The target was a Barstar (barnase inhibitor) domain-containing protein from Pseudonocardiaceae.

Target sequence: MSAADEQVKAAAEAAFARGAYPHLVNSRPTVDKASTLTAFAEALSFPDYFGHNLDALYDCLTDLSWLPPGEHVLIWPGSDALRKAEPKTYLAIRSVLSDAQRALGPSGRSAGSWRLTVVLPDA

Starting nanobody, numbered sequentially along its chain: DVQLVESGGGLVQAGGSLRVSCAASGRTSGIYFVGWFRQAPGKEREFVAAIELRYDILYYADSVKGRFTISRDSAKNTVYLQMNSLKPEDTAVYYCAAEERDINPFVTPAGAYDYWGQGTQVTVSS

Folding the sequences together gives this model.
């Protein structure tokens, strides 16, 4: 097991230790916009109405109501593959992830609310 | 093309231990996820424990944390569930399930798994 693989396992274990739900973005290589959006949809079990675009990604990431209440930790071990293959797409998706994490961040959260944490072990 | 066979079920007294096994055969090289579910009489099938095989990430339902341990033997294509400190409420048919894609067992419904074993009965007497 590589050092990067150990970081993925450690992130999932840390999430479990604090009662969070880890989700791996690992159903397929993330090498373009379409494959990356599909991998996120699969990792977080997005509803069938997901529109497969960046606005739809943001809407789903800031909703999460189909999932149990609490902290959801999105772990994306293959983000570097997208960064190398399509750097503008990577930056656009990173921006959506950052905005969604901030929108569901810990400030002002009540008990039972949905929260999002994003982890990029290969970044 | 993938077959799962559970074994090791039986009758045990409360506080006892039991190990159930899930042996996989066929085209197992694409299996990323193996999990255990259980179904008690009159209840829905519920998640128990799982192993994500690429990173060895172990998932446990809250009701079994600290008592059950999932492990694997890659050479035998077998996943084990060691069940310690058993309680009468652990009584159920235990099913092995497998999936070719990475999934999250806490949010993926049982019906989404592609491969299932026939189940093995575990009975915990008080």
């Amino acid at each position: 097991m590589s050092a990067a693989d150990e970081q993925v396992k450690a992130a999932a274990e840390a999430a479990f230790a604090r009662g969070a739900y880890p989700h791996l973005v690992n159903s397929r290589p993330t090498v373009d916009k379409a494959s990356t959006l599909t991998a996120f949809a699969e990792a977080l079990s997005f509803p069938d109405y997901f529109g497969h675009n960046l606005d739809a990604l943001y809407d789903c990431l800031t909703d999460l109501s189909w999932l149990p209440p609490g902290e959801h930790v999105l772990i994306w071990p293959g983000s570097d593959a997208l960064r190398k293959a399509e750097p503008k797409t990577y930056l656009a998706i990173r921006s959506v992830l950052s905005d969604a994490q901030r929108a569901l961040g810990p400030s002002g959260r009540s008990a039972g609310s949905w929260r999002l944490t994003v982890v990029l072990p290969d970044a | 093309d993938v077959q799962l066979v559970e074994s090791g079920g039986g009758l045990v007294q409360a506080g006892g231990s039991l190990r159930v096994s899930c042996a996989a055969s066929g085209r197992t090289s694409g299996i990323y996820f193996v999990g255990w579910f259980r179904q008690a009489p009159g209840k829905e099938r519920e998640f128990v424990a799982a192993i994500e095989l690429r990173y060895d990430i172990l998932y446990y339902a809250d009701s079994v944390k600290g008592r059950f341990t999932i492990s694997r033997d890659s050479a035998k294509n077998t996943v084990y569930l060691q069940m310690n400190s058993l309680k009468p409420e652990d009584t159920a048919v235990y099913y092995c399930a497998a999936e070719e894609r990475d999934i999250n067992p806490f949010v993926t419904p049982a019906g989404a798994y592609d491969y299932w074993g026939q189940g093995t009965q575990v009975t915990v007497s008080s």

Nothing was measured in the laboratory: all structures and binding effects are a model's predictions.

## Candidate 1: Y55Q/N104T

The binder's Tyr55, in CDR2, lay against target Asp5, Val8 and Leu24, while Asn104 in CDR3 hydrogen-bonded to target His23 and the Pro22 backbone. With Y55Q/N104T, computed binding went down. No reliable binding arrangement emerged, so the lost ring, the lost amide or both could have been responsible.

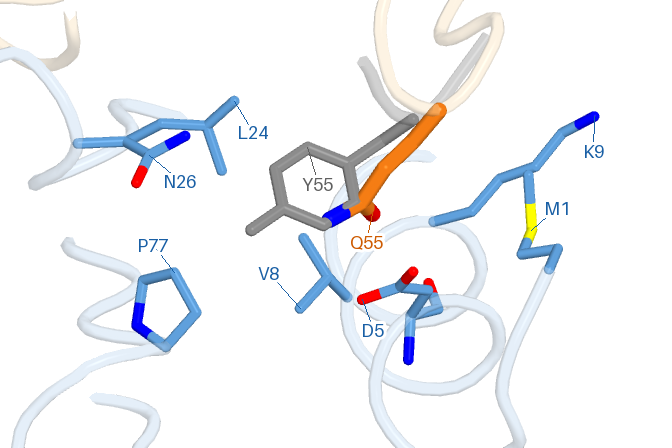
Y55Q overlaid on the incumbent's pose near target Asp5, Val8 and Leu24, with the old side chain gray, the new one orange and target residues blue. These views use one predicted model apiece and draw its polar contacts as dashes; the description keeps to bonds found in a majority of the models.

## Candidate 2: I57E/V107Q

These swaps replaced CDR2's Ile57, which touched target Ala12, Phe16 and Leu24, and CDR3's Val107, which touched target His23, Leu67 and Pro68. The pair was predicted to be damaging. The binder's placement was uncertain, but polar side chains probably suited these largely nonpolar patches poorly.

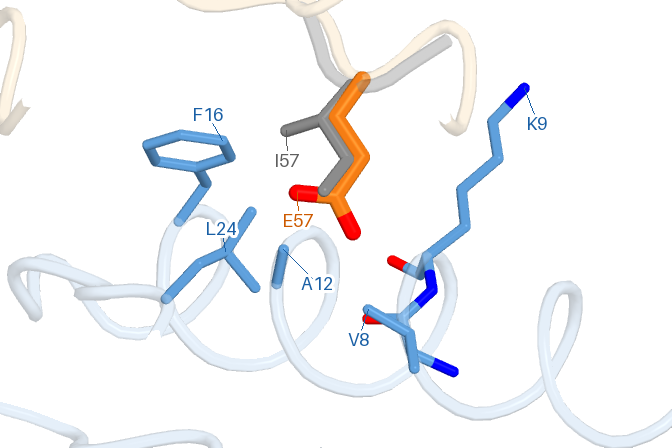
I57E overlaid on the incumbent's pose, beside target Ala12, Phe16 and Leu24.

## Candidate 3: Y55S/Y59F

Both swaps altered CDR2 tyrosines: Tyr55, beside target Asp5, Val8 and Leu24, and Tyr59, resting on target Phe16. The modelled interface deteriorated, leaving no dependable geometry. Serine removed a whole ring and phenylalanine only a hydroxyl, making Y55S the likelier cause, though neither was tested alone.

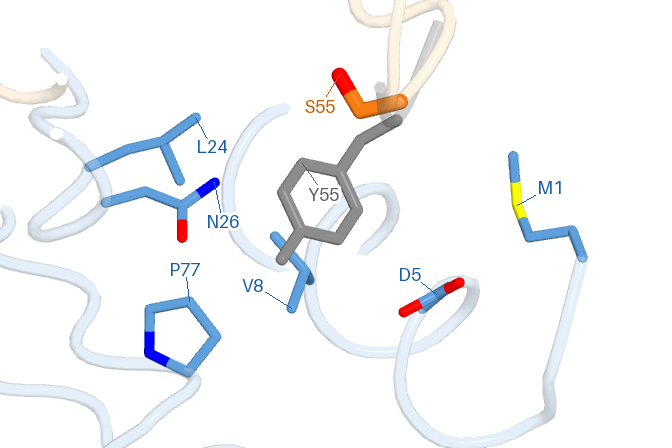
Y55S superimposed on the incumbent's pose, near target Asp5, Val8 and Leu24.

## Candidate 4: Y55H/Y59F/V107L

This candidate changed binder Tyr55 at target Val8 and Leu24, binder Tyr59 at target Phe16, and binder Val107 at target His23, Leu67 and Pro68. It was predicted to bind more weakly. Each swap kept some of the old residue's character, and without a trustworthy structure the loss went unexplained.

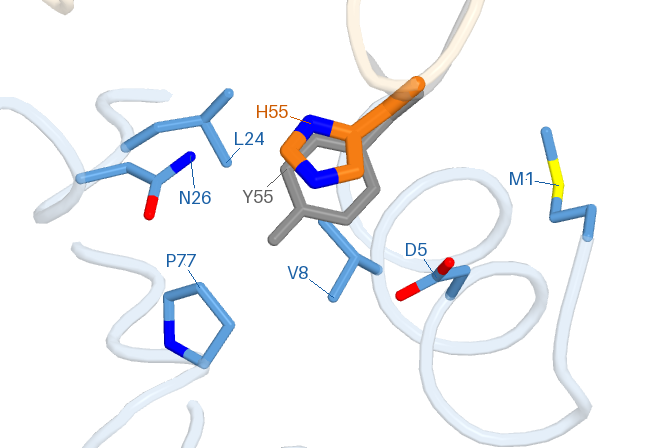
Y55H placed on the incumbent's pose, with target Asp5, Val8 and Leu24.

## Candidate 5: I57W/V107H

Aromatic rings replaced binder Ile57, which met target Ala12, Phe16 and Leu24, and binder Val107, which met target His23, Leu67 and Pro68. Computed binding fell, and the starting design remained the incumbent. The model could not place the variant reliably; the rings may have been too bulky.

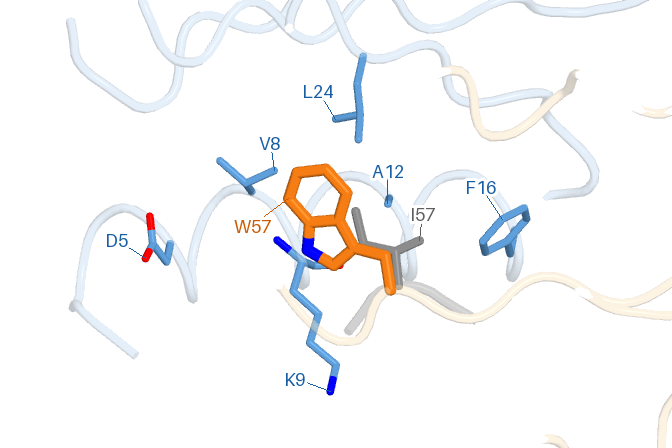
I57W overlaid on the incumbent's pose, among target Val8, Ala12, Phe16 and Leu24.

## Candidate 6: L58R/P109R

Arginine replaced both CDR2's Leu58, which only grazed target Phe16, and CDR3's Pro109, which had no lasting contact. The modelled interface improved greatly, and this became the incumbent.

The binder shifted on the target. Its Arg58 backbone hydrogen-bonded to target Glu13, although the positive side chain lay near target Lys9, and its Arg109 found no stable partner. Binder Asp56 gained a salt bridge and a backbone hydrogen bond to target Lys9, and binder Tyr59 reached target Pro22. In exchange, binder Ile57 left target Phe16, and binder Asn104 lost its bond to target Pro22 and its packing against His23. The benefit plausibly came from this new seating along the target helix, but neither swap could be credited alone.

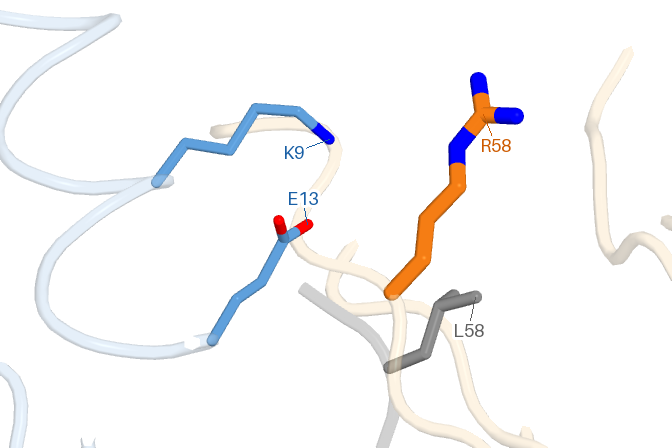
L58R with target Lys9 and Glu13.

## Candidate 7: D102P/P105Y

In CDR3, Asp102 now only brushed target Asn26 and Ser27, while Pro105 sat against target His23. D102P/P105Y was predicted to be advantageous, and both swaps were carried forward.

Binder Tyr105 lay against target Tyr21, His23 and Leu67, hydrogen-bonded to Ser45 and paired backbone to backbone with Pro22. Binder Asn104 also gained contact with target Pro22, while binder Phe106 left target Pro68. The tyrosine's broad ring was the likelier contributor, though Pro102, without a steady contact, might have shaped the binder loop.

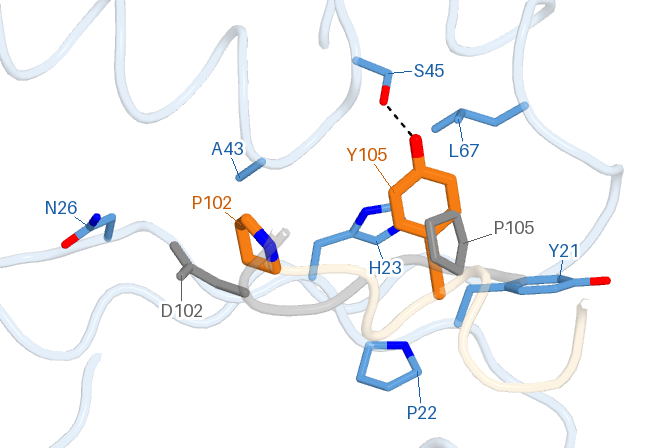
P105Y and D102P with target Tyr21, Pro22, His23, Asn26, Ser45 and Leu67.

## Candidate 8: R54P/I57S

CDR2's Arg54 skimmed target Asn26, and its Ile57 nestled against target Lys9, Ala12 and Leu24. With R54P/I57S, computed binding dropped sharply and no convincing complex formed. Serine may have left a nonpolar gap, or proline may have distorted the loop.

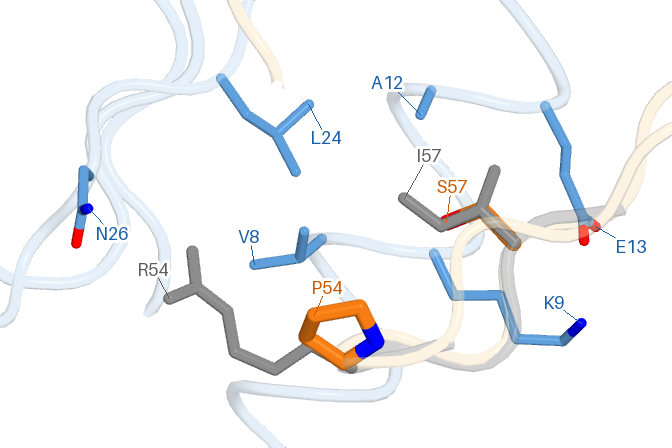
I57S and R54P overlaid on the incumbent's pose, near target Lys9, Ala12, Leu24 and Asn26.

## Candidate 9: I57T/Y59W

Binder Ile57, against target Lys9, Ala12 and Leu24, was swapped along with binder Tyr59, against target Phe16 and Pro22. The candidate was predicted to bind far more weakly. Its contacts could not be trusted, but threonine offered less nonpolar surface, and tryptophan may have crowded the site.

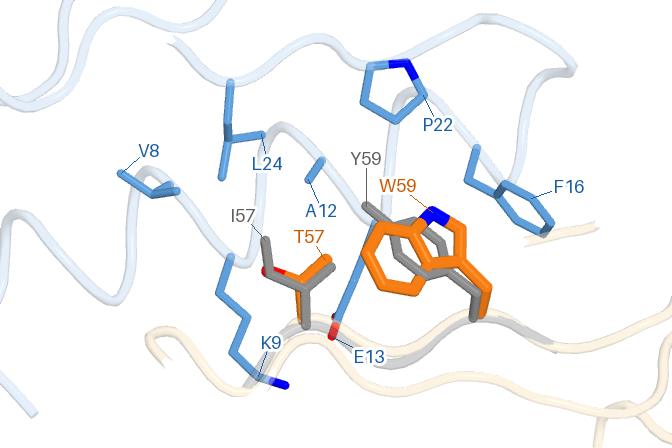
I57T and Y59W superimposed on the incumbent's pose, with target Ala12, Phe16, Pro22 and Leu24.

## Candidate 10: Y32H/D56R

CDR1's Tyr32 scarcely reached target Asn26, whereas CDR2's Asp56 held target Lys9 by a salt bridge and a backbone hydrogen bond. The modelled interface deteriorated severely with Y32H/D56R.

Binder His32 kept the faint contact, but Arg56 lost both links to the target lysine, plausibly through bulk or charge repulsion. Binder Asn104 traded target Pro22 for His23 and the backbones of Leu24 and Ala43, and binder Tyr105 lost its bond to target Ser45.

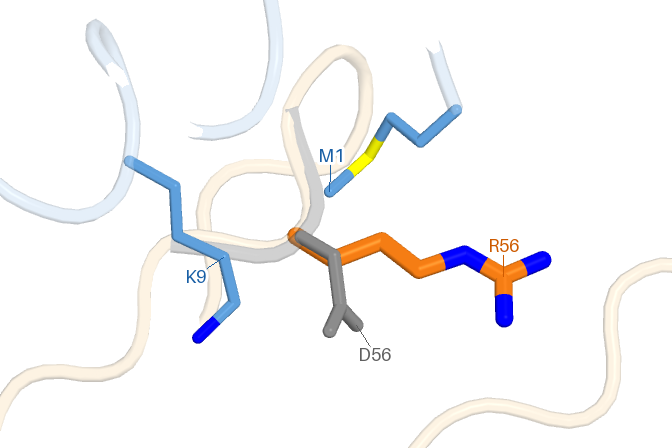
D56R with target Met1 and Lys9.

## Candidate 11: R54L/T108V

Binder Arg54 lightly touched target Asn26, and CDR3's Thr108 leaned on target Phe16. R54L/T108V was predicted to be highly damaging.

Binder Leu54 made no persistent contact, and Val108 still met target Phe16. However, binder Asn104 lost target Pro22, and binder Tyr105 its bond to target Ser45. The threonine hydroxyl may have helped hold CDR3 in shape.

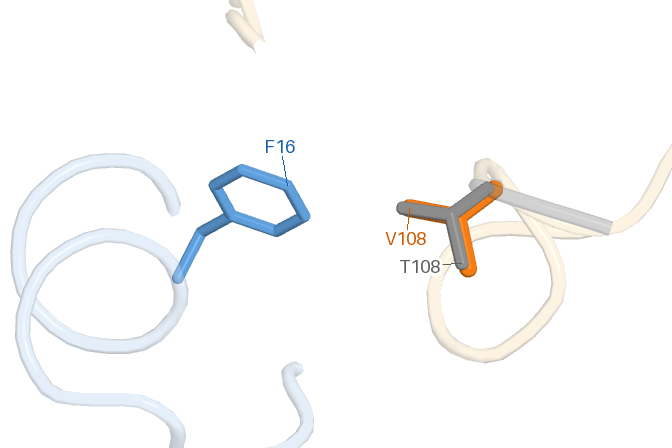
T108V with target Phe16.

## Candidate 12: Y55M/D56G

Binder Tyr55 covered target Asp5, Val8, Leu24 and Pro77, and its neighbour Asp56 bonded to target Lys9. Computed binding went down steeply with Y55M/D56G, and the model settled on no clear arrangement. Losing the ring while adding a flexible glycine may have loosened CDR2.

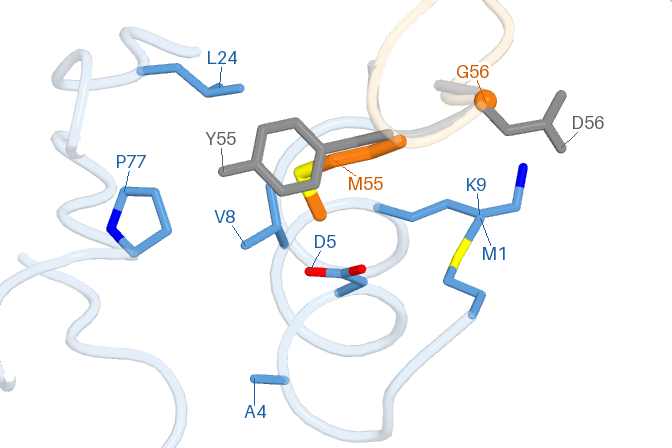
Y55M and D56G overlaid on the incumbent's pose, near target Asp5, Val8, Lys9 and Leu24.

## Candidate 13: R54E/D56E/R109K

Binder Arg54 and Arg109 made glancing contacts with target Asn26 and Pro68, respectively, while binder Asp56 gripped target Lys9. Swapping all three made the modelled interface much worse.

Binder Glu54 hydrogen-bonded to target Ser27, and binder Lys109 had no steady partner. Binder Glu56 lost both links to target Lys9 despite keeping the charge, suggesting that side-chain length mattered. Binder Asn104 again left target Pro22, and binder Tyr105 reached target Pro68 but lost its Ser45 bond.

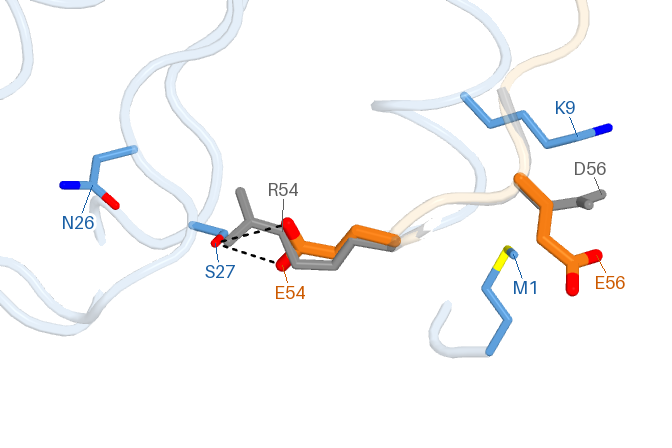
D56E and R54E with target Met1, Lys9, Asn26 and Ser27.

## Candidate 14: I31T/P102D/N104H

Neither CDR1's Ile31 nor CDR3's Pro102 touched the target consistently, while binder Asn104 rested on target Pro22. I31T/P102D/N104H was predicted to bind more tightly and became the incumbent.

Binder His104 spanned target Pro22 and Leu24, and binder Tyr59 gained target Ala12. The binder's Thr31 stayed unengaged, and its restored Asp102 only brushed target Leu24 and Asn26. Wider coverage of the target strand by the histidine ring was a plausible reason, though it was not isolated.

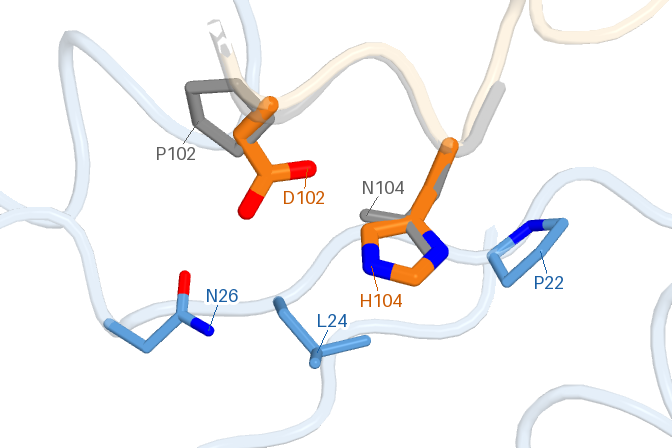
N104H and P102D with target Pro22, Leu24 and Asn26.

## Candidate 15: Y55Q/H104I

These swaps replaced binder Tyr55, on target Asp5, Val8 and Leu24, and binder His104, on target Pro22 and Leu24. Computed binding fell heavily, with no reliable placement. Both rings had bordered target Leu24, so removing them probably weakened the packing there.

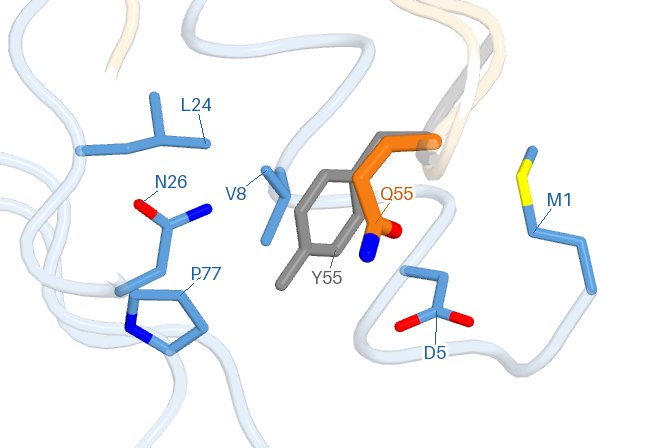
Y55Q laid onto the incumbent's pose, beside target Asp5, Val8 and Leu24.

## Candidate 16: R54L/D56T

Binder Arg54 grazed target Asn26, and binder Asp56 made its salt bridge and backbone hydrogen bond with target Lys9. R54L/D56T was predicted to be tolerated, with little change, and the incumbent stayed.

Binder Leu54 kept the faint contact, and Thr56 kept the backbone bond, suggesting that the salt bridge was dispensable. Tolerance of R54L here also pointed to T108V as the problem in candidate 11, although the surrounding sequences differed.

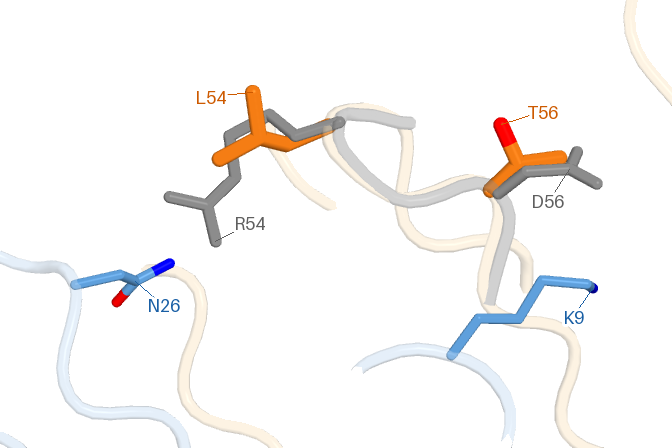
D56T and R54L with target Lys9 and Asn26.

## The resulting design

Candidate 14 was the best overall and was predicted to bind far more tightly than the start, with a confidently modelled interface. Its net changes were I31T/L58R/N104H/P105Y/P109R.

Final sequence: DVQLVESGGGLVQAGGSLRVSCAASGRTSGTYFVGWFRQAPGKEREFVAAIELRYDIRYYADSVKGRFTISRDSAKNTVYLQMNSLKPEDTAVYYCAAEERDIHYFVTRAGAYDYWGQGTQVTVSS

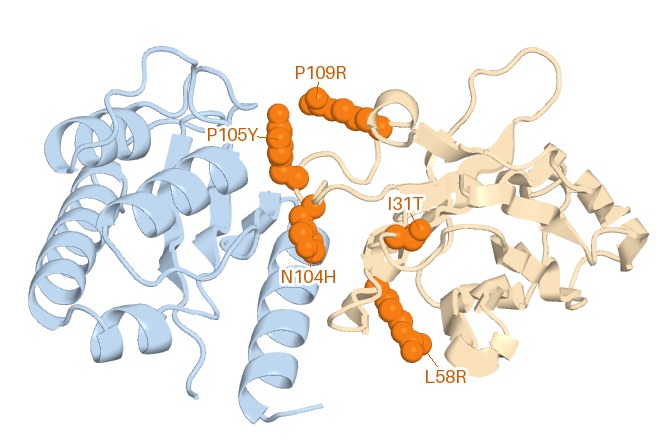
The whole final complex, with the target pale blue, the binder pale orange and side chains that differ from the start as orange spheres.

The predictions favored a binder with CDR2 seated along the target helix: tyrosine at 55 against target Asp5, Val8 and Leu24, nonpolar isoleucine at 57 against target Lys9 and Ala12, and tyrosine at 59 against target Ala12, Phe16 and Pro22. Binder position 56 suited a short side chain, aspartate or threonine, that preserved the backbone bond to target Lys9. Arginines at 58 and 109 were favored as a pair.

In CDR3, the predictions favored rings along the target strand: His104 over target Pro22 and Leu24, and Tyr105 over target Tyr21, His23 and nearby Leu67. Binder Val107, Thr108 and framework Phe47 gathered around target Phe16.

Because swaps always came in groups, the warnings are inferences. The predictions argued against replacing binder Tyr55, putting polar or bulky residues at 57, using long side chains or glycine at 56, and removing the hydroxyl at 108.